# Shaping an antibody interface against a YppF family protein

Target, a YppF family protein from Mesobacillus maritimus: MTVQELTCMFTQVRKHTPEHVNELLDFAKRAYVQNEISFNDYRSLMRELELQGAVTPEDLKQLSQDVFF

Starting antibody Fv: VH: QVQLVQSGAEVKKPGASVKVSCKASGYTFTDYFFVWVRQAPGQGLEWMGDLMDDPRNIFYSENFKGRVTMTRDTSTSTVYMELSSLRSEDTAVYYCAREEEDNPALHHWGQGTLVTVSS VL: DIQMTQSPSSLSASVGDRVTITCQASQDISSELSWYQQKPGKAPKLLIYYANKLADGVPSRFSGSGSGQDYTLTISSLQPEDFATYYCLQSYRIPLTFGQGTKLEIK

The predicted pose of the binder on its target:
């Protein structure tokens, strides 16, 4: 699973794009706890979010737009 | 290529601690999960834990949670596993392993470190 | 905790034989399963990930299959270098758990 896919899931569930990376981190943790994603998926997402470093609200908005368009 | 080189064999007495190192080379060290796995003589493989830079991404097996600490040093590209209050049943080979970029399977393994706990 | 049960625990076979090893999870693990080969005195080596994907540098005689709770490793034509112990690993949920291992011996 990619951060783009996670952002798409977030936007579909919450009805808005994520405004901060912490929202994606919290969403991924909830998804793992709720059995919506595997631990492998969780590790991949955490690694991708860390590789991107601090993700700004603008970056999150762009990621959401790329997935839908 | 990715190489994981572990510290040498250790002999310890019961009640002591051991700290095994795993030095990574051949790539940018950061942004990967490292996994510690052990194998007692003649036995199978046992997951001990996973770690990444963020402290929220350190996961310990409950069999070891009270006795195991996993850390990393980015300046030396080294991960560590420390096991305290050693018992004879902790005699095992300890492996570090690393996931790959496109999937979290254990693609890269250290050579293993034998820890012998005896009186 | 997810238990992984391998069958058989050991097996003897001849060079050229087709060999199958199974791994059963105590719950659905959604193909989050990998297979490892270990030779005496050596670290494990990844063979298969995501149940059926061959790792780089692994001979094509190795293949994986299965879904849900039931997974299989197949060696289509056994070679002398394939005598080893084989482990499955689930990474669907922590704690990560290995199967108990299958020792493959020469007949």
């Amino acid at each position: 699973m990619t951060v783009q896919e996670l952002t798409c899931m977030f936007t579909q569930v919450r009805k808005h794009t994520p405004e901060h990376v912490n929202e994606l981190l919290d969403f991924a943790k909830r998804a793992y706890v709720q059995n919506e994603i595997s631990f492998n998926d969780y590790r991949s997402l955490m690694r991708e979010l860390e590789l991107q470093g601090a993700v700004t609200p603008e970056d999150l908005k762009q990621l959401s737009q790329d997935v839908f368009f | 290529q990715v190489q994981l080189v572990q510290s040498g064999a250790e002999v310890k007495k019961p009640g002591a601690s051991v700290k095994v190192s795993c030095k990574a080379s051949g790539y940018t060290f950061t942004d990967y999960f490292f996994v510690w796995v052990r194998q007692a003589p003649g036995q199978g493989l046992e997951w001990m834990g996973d770690l990444m830079d963020d402290p929220r991404n350190i996961f310990y097996s409950e069999n070891f949670k009270g006795r195991v600490t996993m850390t990393r040093d980015t300046s030396t590209s080294t991960v560590y596993m420390e096991l305290s209050s050693l018992r004879s049943e902790d005699t095992a080979v300890y492996y570090c392993a690393r996931e790959e970029e496109d999937n979290p399977a254990l693609h890269h393994w250290g050579q293993g470190t034998l820890v012998t706990v005896s009186s | 905790d997810i238990q992984m049960t391998q069958s058989p625990s050991s097996l003897s076979a001849s060079v050229g034989d087709r060999v199958t090893i199974t791994c059963q999870a105590s719950q659905d693990i959604s193909s989050e399963l990998s297979w490892y080969q270990q030779k005496p005195g050596k670290a494990p080596k990844l063979l298969i990930y995501y149940a059926n994907k061959l790792a780089d540098g692994v001979p094509s005689r190795f293949s994986g299959s299965g879904s849900g709770q039931d997974y299989t490793l197949t060696i289509s034509s056994l070679q002398p270098e394939d005598f080893a112990t084989y482990y499955c690993l689930q990474s669907y949920r922590i704690p990560l758990t290995f199967g108990q291992g299958t020792k493959l011996e020469i007949k």

The site was largely helical. It offered hydrophobic surface at Phe39, Tyr42 and Met46, positive charges at Arg43 and Arg47, and a negative charge at Glu50. The heavy chain covered most of this face, while the light chain met the stretch from Tyr32 to Asn40.

Antibody residues carry the prefix H: or L: for the heavy or light chain, and unprefixed residues belong to the target. Numbering is sequential along each chain. All structures were modelled, and the binding effects estimated from them have not been tested in the laboratory. Each variant was compared with the reference, meaning the best design up to that point.

## The helical face and its light-chain border

H:Met52Asp + H:Phe59Val + H:Pro104Gln + L:Arg93Trp was predicted to bind worse than the starting design. Originally, H:Met52 lay against Met46, Arg47 and Glu50, and H:Phe59 against Phe39 and Tyr42. H:Pro104 met Asn40 and Arg43, while L:Arg93 hydrogen-bonded to Asn35 and the Tyr32 backbone. The variant could not be placed reliably, so its contacts were unknown. Reduced hydrophobic cover was one possible cause.

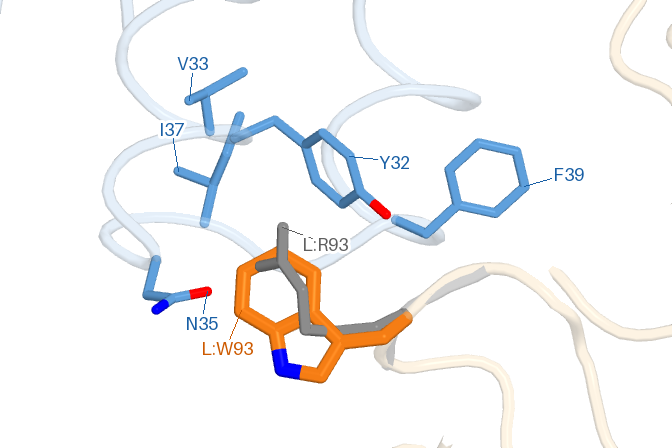
L:Arg93Trp, laid onto the earlier pose near Tyr32 and Asn35, with the old side chain in gray, the new one in orange and target residues in blue. In every panel, a dashed line is a polar contact in that particular model; the text counts only contacts that most of the models share.

H:Asn57Arg left the prediction essentially unchanged and was not adopted. Asparagine had hydrogen-bonded to Tyr42, whereas arginine formed a salt bridge with Glu50; both touched Met46. Nearby, H:Arg56 paired with Asp59, and H:Met52 lost contact with Glu50. The gains and losses may have cancelled.

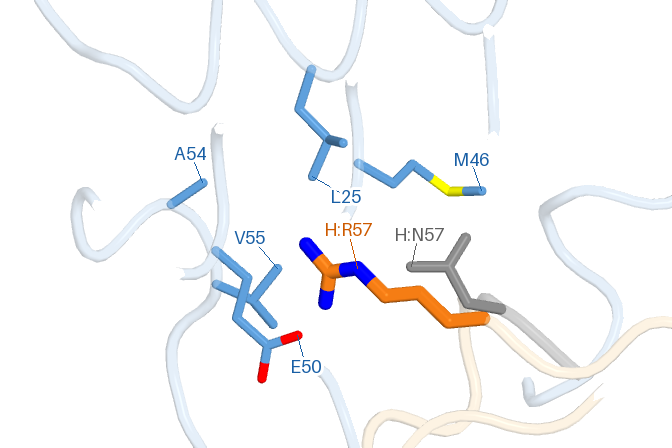
H:Asn57Arg near Met46 and Glu50, with the old binder laid onto the new pose.

H:Phe33Trp was predicted to bind far better and became the reference. In CDR-H1, phenylalanine had rested against Arg43 and Met46. Tryptophan kept those contacts, reached Tyr42 and hydrogen-bonded to the Arg43 backbone. Its indole offers a broader surface and an NH donor that phenylalanine lacks, which probably explained the gain.

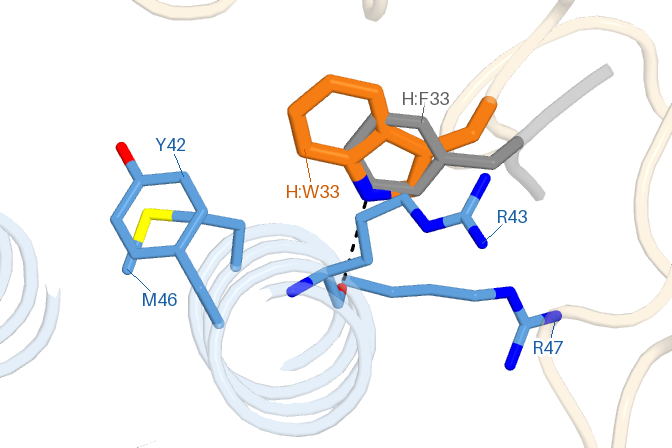
H:Phe33Trp beside Tyr42, Arg43, Met46 and Arg47.

With H:Tyr32Gln + L:Arg93Thr, the modelled interface deteriorated, and the pair was dropped. H:Tyr32 had leaned on Arg47, which glutamine only grazed. L:Thr93 hydrogen-bonded to Tyr32 but lacked arginine's packing there and its bond to Asn35. Both smaller side chains gave up contact, so either could have been responsible.

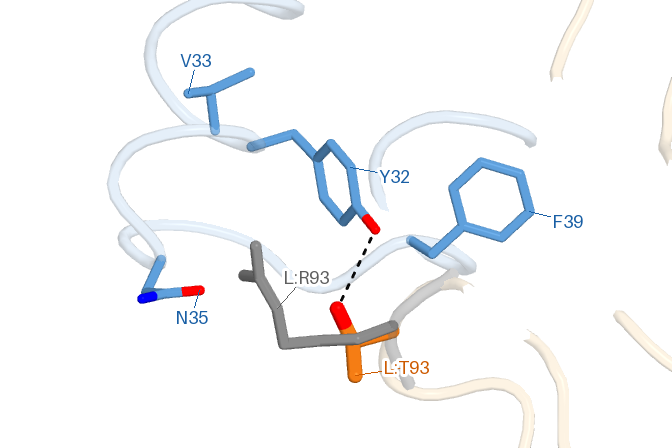
L:Arg93Thr beside Tyr32 and Asn35.

## CDR-H2, the Glu50 edge and CDR-L3

H:Asp31Leu + H:Pro55Ser + H:Asn57Arg + L:Leu96Gln came out ahead in the prediction, and all four mutations were carried forward. H:Leu31 kept the contacts with Arg47, Glu50 and Leu51 while removing a negative charge beside Glu50. H:Ser55 hydrogen-bonded to Glu50, where proline had made no lasting contact. H:Arg57 traded the bond to Tyr42 for salt bridges with Glu50 and Asp66, and L:Gln96 lay against Phe39 as leucine had.

The antibody also shifted, easing the close approach of H:Asp53 to Glu50 but separating H:Glu99 from Arg47. Better charge matching around Glu50 was a plausible explanation. No single mutation could be credited, and H:Asn57Arg alone had earlier made no clear difference.

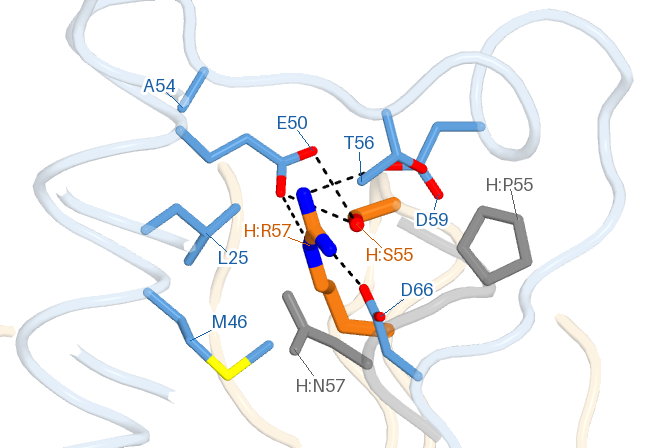
H:Asn57Arg + H:Pro55Ser near Met46, Glu50 and Asp66, with the old binder laid onto the new pose.

L:Arg93Lys was predicted to be harmless but offered no advantage, so arginine stayed. Lysine kept the hydrogen bond to Asn35 and lost the contacts with Tyr32, while neighbouring L:Tyr92 gained a bond to the Asn35 backbone. Another long, basic side chain apparently sufficed here.

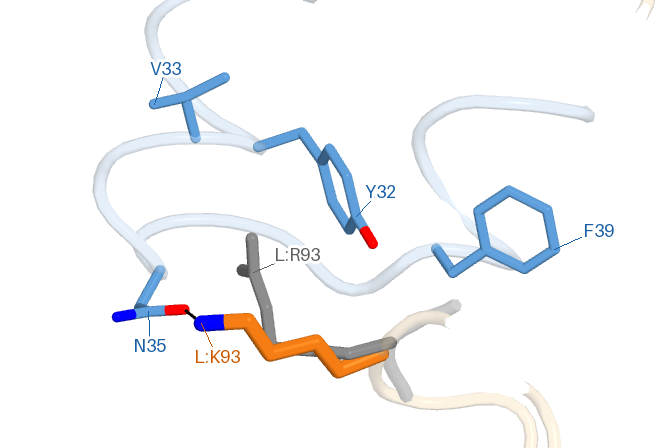
L:Arg93Lys beside Tyr32 and Asn35.

H:Asp54Arg came out level in the prediction, and the reference stood. Aspartate had only brushed Glu50, and arginine found no consistent partner. Reversing the charge probably mattered little at such a peripheral position. The antibody also lost contacts with Asp66, Val67 and Phe68 at no evident cost.

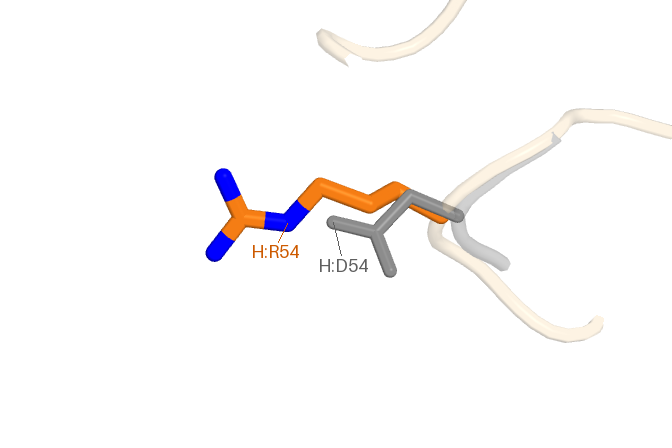
H:Asp54Arg, with no target residue near enough to be drawn.

Predicted binding was far worse for H:Trp33Val + H:Arg56Val + H:Arg57Asp + H:Ile58Thr, which was discarded. In the reference, H:Trp33 engaged Arg43 and Met46, H:Arg56 touched Ser64, H:Arg57 paired with Glu50 and Asp66, and H:Ile58 touched Val67. No dependable arrangement emerged for the variant. Losing the indole and placing an acid near Glu50 were likely liabilities, though their effects could not be separated.

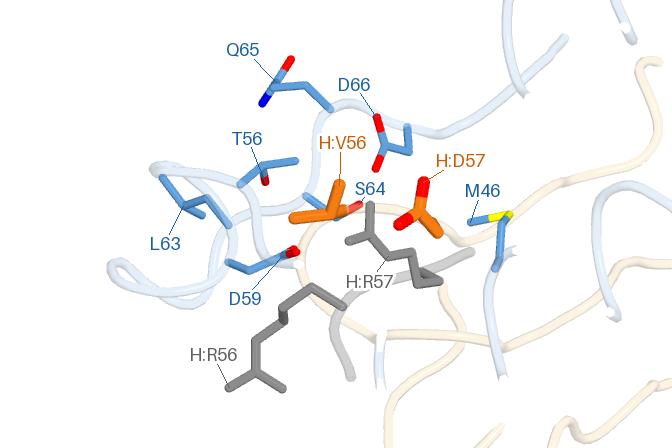
H:Arg57Asp + H:Arg56Val, laid onto the earlier pose near Met46, Ser64 and Asp66.

## Phe39 and the target's arginines

H:Thr30Pro + H:Phe59Arg + L:Ser91Asn + L:Tyr92Phe fell far behind in the prediction and was set aside. H:Phe59 had sat among Phe39, Tyr42, Met46 and Phe68. The backbones of H:Thr30, L:Ser91 and L:Tyr92 had bonded to Arg47, Asn40 and Phe39, respectively. The new complex was too uncertain to read contacts from. Putting a charge in a hydrophobic patch may have hurt, as may proline's restriction of the backbone.

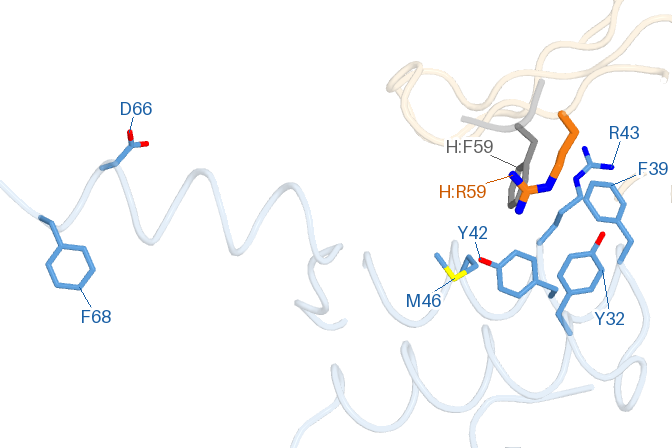
H:Phe59Arg with Phe39, Tyr42, Met46 and Phe68.

With H:Glu99Asp + L:Tyr92Asp, the modelled interface improved, giving a new reference. In CDR-H3, H:Glu99 had been paired with Arg43, whereas the shorter aspartate paired with Arg47. Arg47 also gained hydrogen bonds to the H:Glu100 and H:Glu101 backbones and contact with H:Leu31, while losing its bond to H:Thr30. L:Asp92 gave up tyrosine's contact with Ser38 but preserved the backbone bond to Phe39. A closer fit around Arg47 seemed the likelier benefit, although neither mutation was tried alone.

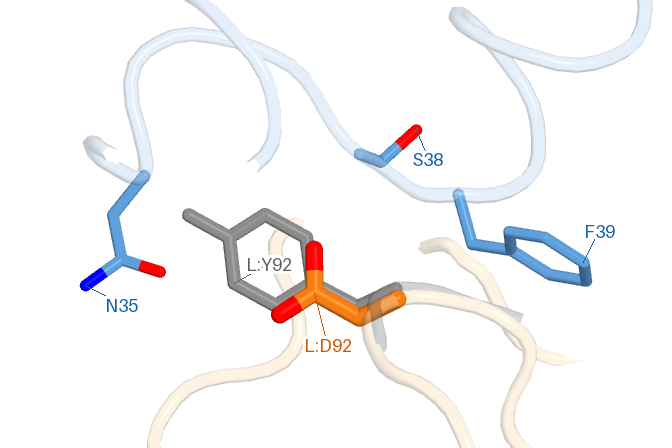
L:Tyr92Asp beside Asn35, Ser38 and Phe39.

H:Asp50Val was predicted to be very harmful and was rejected. This CDR-H2 aspartate had touched Phe39 and formed a salt bridge with Arg43. With valine, the antibody had no trustworthy placement on the target. A nonpolar side chain cannot compensate an arginine's charge, so the loss of that pairing was the probable cause.

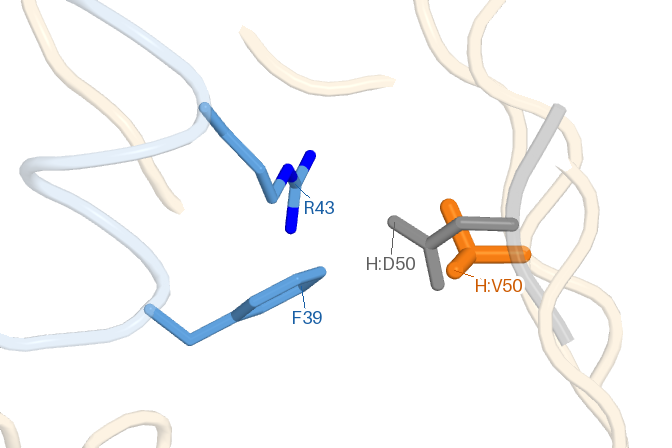
H:Asp50Val with Phe39 and Arg43.

## Around Arg43 and Met46

H:Trp33Glu + H:Arg56Trp + H:Pro104Trp + L:Glu32Asn was predicted to bind worse, leaving the reference in place. H:Glu33 formed a salt bridge with Arg43 but lacked tryptophan's packing and its bond to the target backbone. H:Trp56 settled against Lys61, and H:Trp104 extended proline's contact with Asn40 to Arg43, Ser44 and Arg47. L:Asn32 removed a negative charge near Asp41 and held Asn40, but released Ser38. The added contacts evidently did not cover the losses.

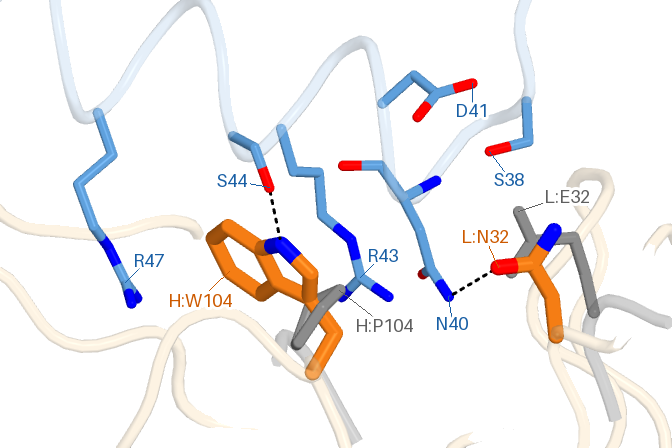
H:Pro104Trp + L:Glu32Asn near Ser38, Asn40, Arg43 and Ser44.

On its own, H:Trp33Glu came out far behind in the prediction, so tryptophan stayed. Glutamate touched Arg43 and this time paired with Arg47, but the Met46 contact and the bond to the Arg43 backbone disappeared. H:Leu31 also lost its hold on Arg47, Glu50 and Leu51. A complementary charge was apparently no substitute for the indole's fit. The milder result of the preceding variant suggested that its other mutations had partly cushioned this one.

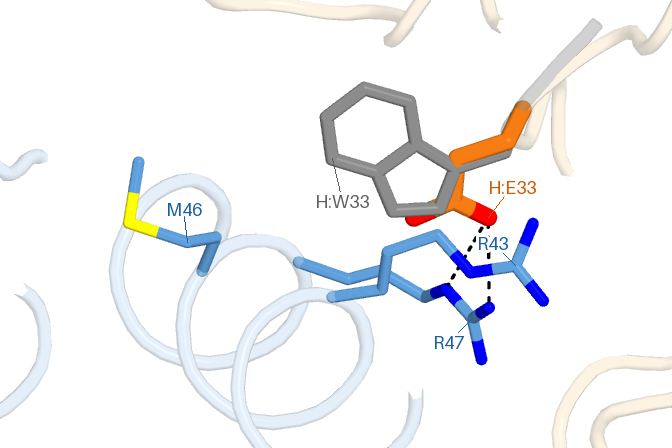
H:Trp33Glu beside Arg43, Met46 and Arg47.

H:Tyr32His + H:Phe59Tyr + L:Asp92Tyr + L:Ile94Leu was predicted to be harmful and went no further. H:Tyr59 kept Phe39 and Tyr42 and added a hydrogen bond to the latter, but lost Met46. L:Tyr92 regained Ser38, while H:His32 and L:Leu94 behaved much like their predecessors. These modest contact changes did not clearly explain the result.

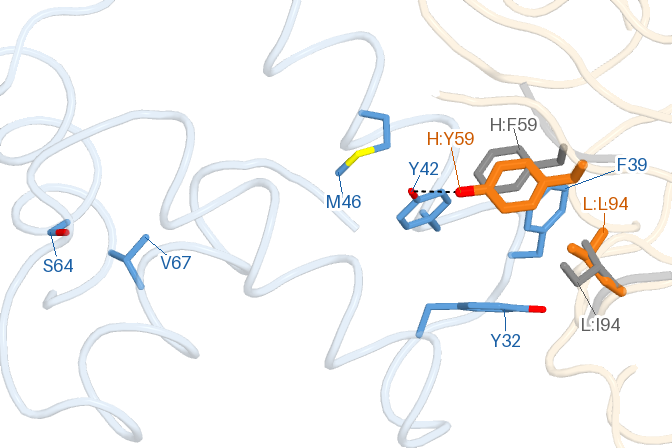
H:Phe59Tyr + L:Ile94Leu near Tyr32, Phe39, Tyr42 and Met46.

With H:Val35Tyr + H:Arg57Met + H:Phe59His + H:Asn103Phe, the modelled interface deteriorated sharply, and the reference was retained. H:Tyr35 hydrogen-bonded to Arg43 and H:Phe103 met Asn40, both from positions that had scarcely reached the target. However, H:Met57 lost Leu25 and the salt bridge to Glu50, and H:His59 lost Met46. The missing charge pair or crowding near Arg43 may have contributed.

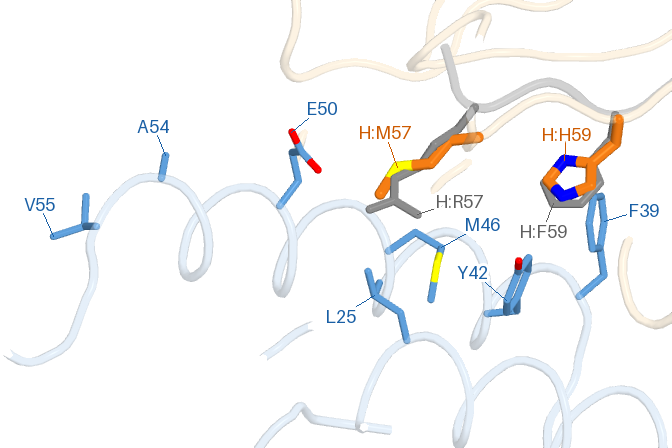
H:Arg57Met + H:Phe59His near Leu25, Phe39, Tyr42, Met46 and Glu50.

H:Trp33Val + H:Glu101Gln was predicted to bind far worse and was not kept. Valine still touched Arg43 but neither bonded to its backbone nor reached Met46. H:Gln101 lost the backbone bond to Arg47, and L:Gln96 lost a hydrogen bond to Arg43. The result fitted the other replacements of H:Trp33, though the CDR-H3 mutation could have shared the blame.

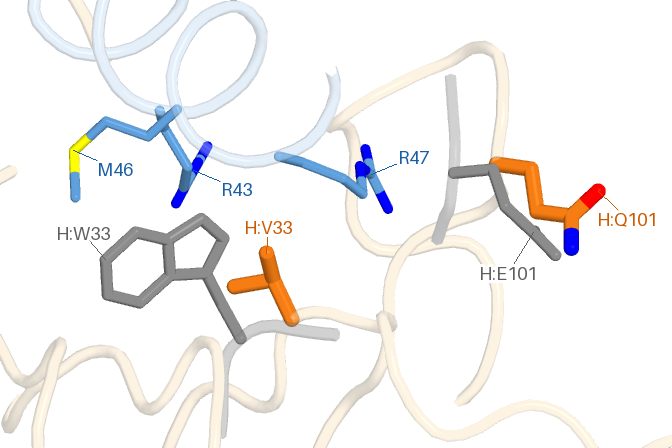
H:Trp33Val + H:Glu101Gln beside Arg43, Met46 and Arg47.

## The flanks at Leu51 and Asn40

H:Leu31Phe + H:Phe59His made little difference to predicted binding, and the reference remained. H:Phe31 kept Glu50 and Leu51 but lost Arg47, while H:His59 kept Phe39 and Tyr42 but lost Met46. Contact between this ring and Met46 therefore seemed dispensable, and H:Phe59His alone was unlikely to explain the earlier sharp decline.

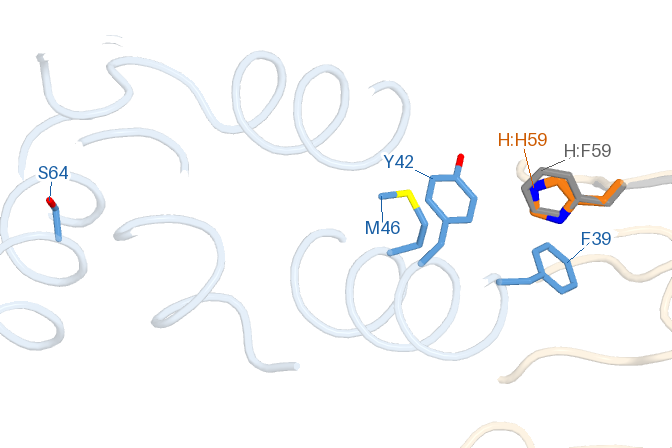
H:Phe59His beside Phe39, Tyr42 and Met46.

H:Pro104Gln + L:Glu32His was predicted to be harmless, without displacing the reference. H:Gln104 replaced proline's packing against Asn40 with hydrogen bonds. L:His32 preserved glutamate's contacts with Ser38 and Asn40 while removing the negative charge near Asp41. This flank appeared to accept alternative polar partners.

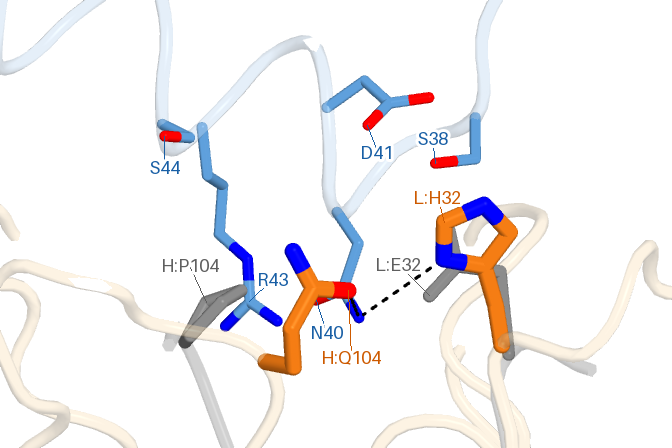
L:Glu32His + H:Pro104Gln near Ser38, Asn40 and Asp41.

## The interface as a whole

The best design overall was the reference established by H:Glu99Asp + L:Tyr92Asp. It also carried H:Asp31Leu + H:Phe33Trp + H:Pro55Ser + H:Asn57Arg + L:Leu96Gln. It was predicted to bind far better than the starting antibody, and its interface was modelled with confidence.

Final sequence: VH: QVQLVQSGAEVKKPGASVKVSCKASGYTFTLYWFVWVRQAPGQGLEWMGDLMDDSRRIFYSENFKGRVTMTRDTSTSTVYMELSSLRSEDTAVYYCARDEEDNPALHHWGQGTLVTVSS VL: DIQMTQSPSSLSASVGDRVTITCQASQDISSELSWYQQKPGKAPKLLIYYANKLADGVPSRFSGSGSGQDYTLTISSLQPEDFATYYCLQSDRIPQTFGQGTKLEIK

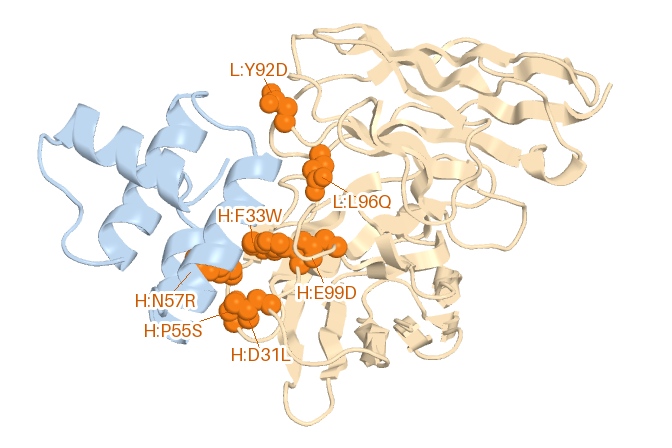
The whole final complex, with the target in pale blue, the antibody in pale orange and side chains that differ from the start as orange spheres.

The predictions most clearly favored H:Trp33, a broad ring covering Arg43 and Met46 while donating a hydrogen bond to the target backbone, and H:Asp50, an acid paired with Arg43. Single mutations supported both. On the weaker evidence of combined mutations, they favored H:Asp99 and the adjoining CDR-H3 backbone around Arg47, and nonacidic neighbours for Glu50: hydrophobic H:Leu31, hydrogen-bonding H:Ser55 and basic H:Arg57.

Against Phe39 and Tyr42, the favored designs kept a ring, H:Phe59, with histidine tolerated in one pairing. The light chain held Asn40 and Phe39 through the backbones of L:Ser91 and L:Asp92, and reached Asn35 with a long basic side chain, either L:Arg93 or lysine. H:Asp54, H:Pro104 and L:Glu32 allowed some variation.

The predictions argued against a small or acidic replacement for H:Trp33, a nonpolar one for H:Asp50 and, less certainly, removing the ring of H:Phe59 or adding acids near Glu50. Extra contacts elsewhere did not make up for losing the central tryptophan.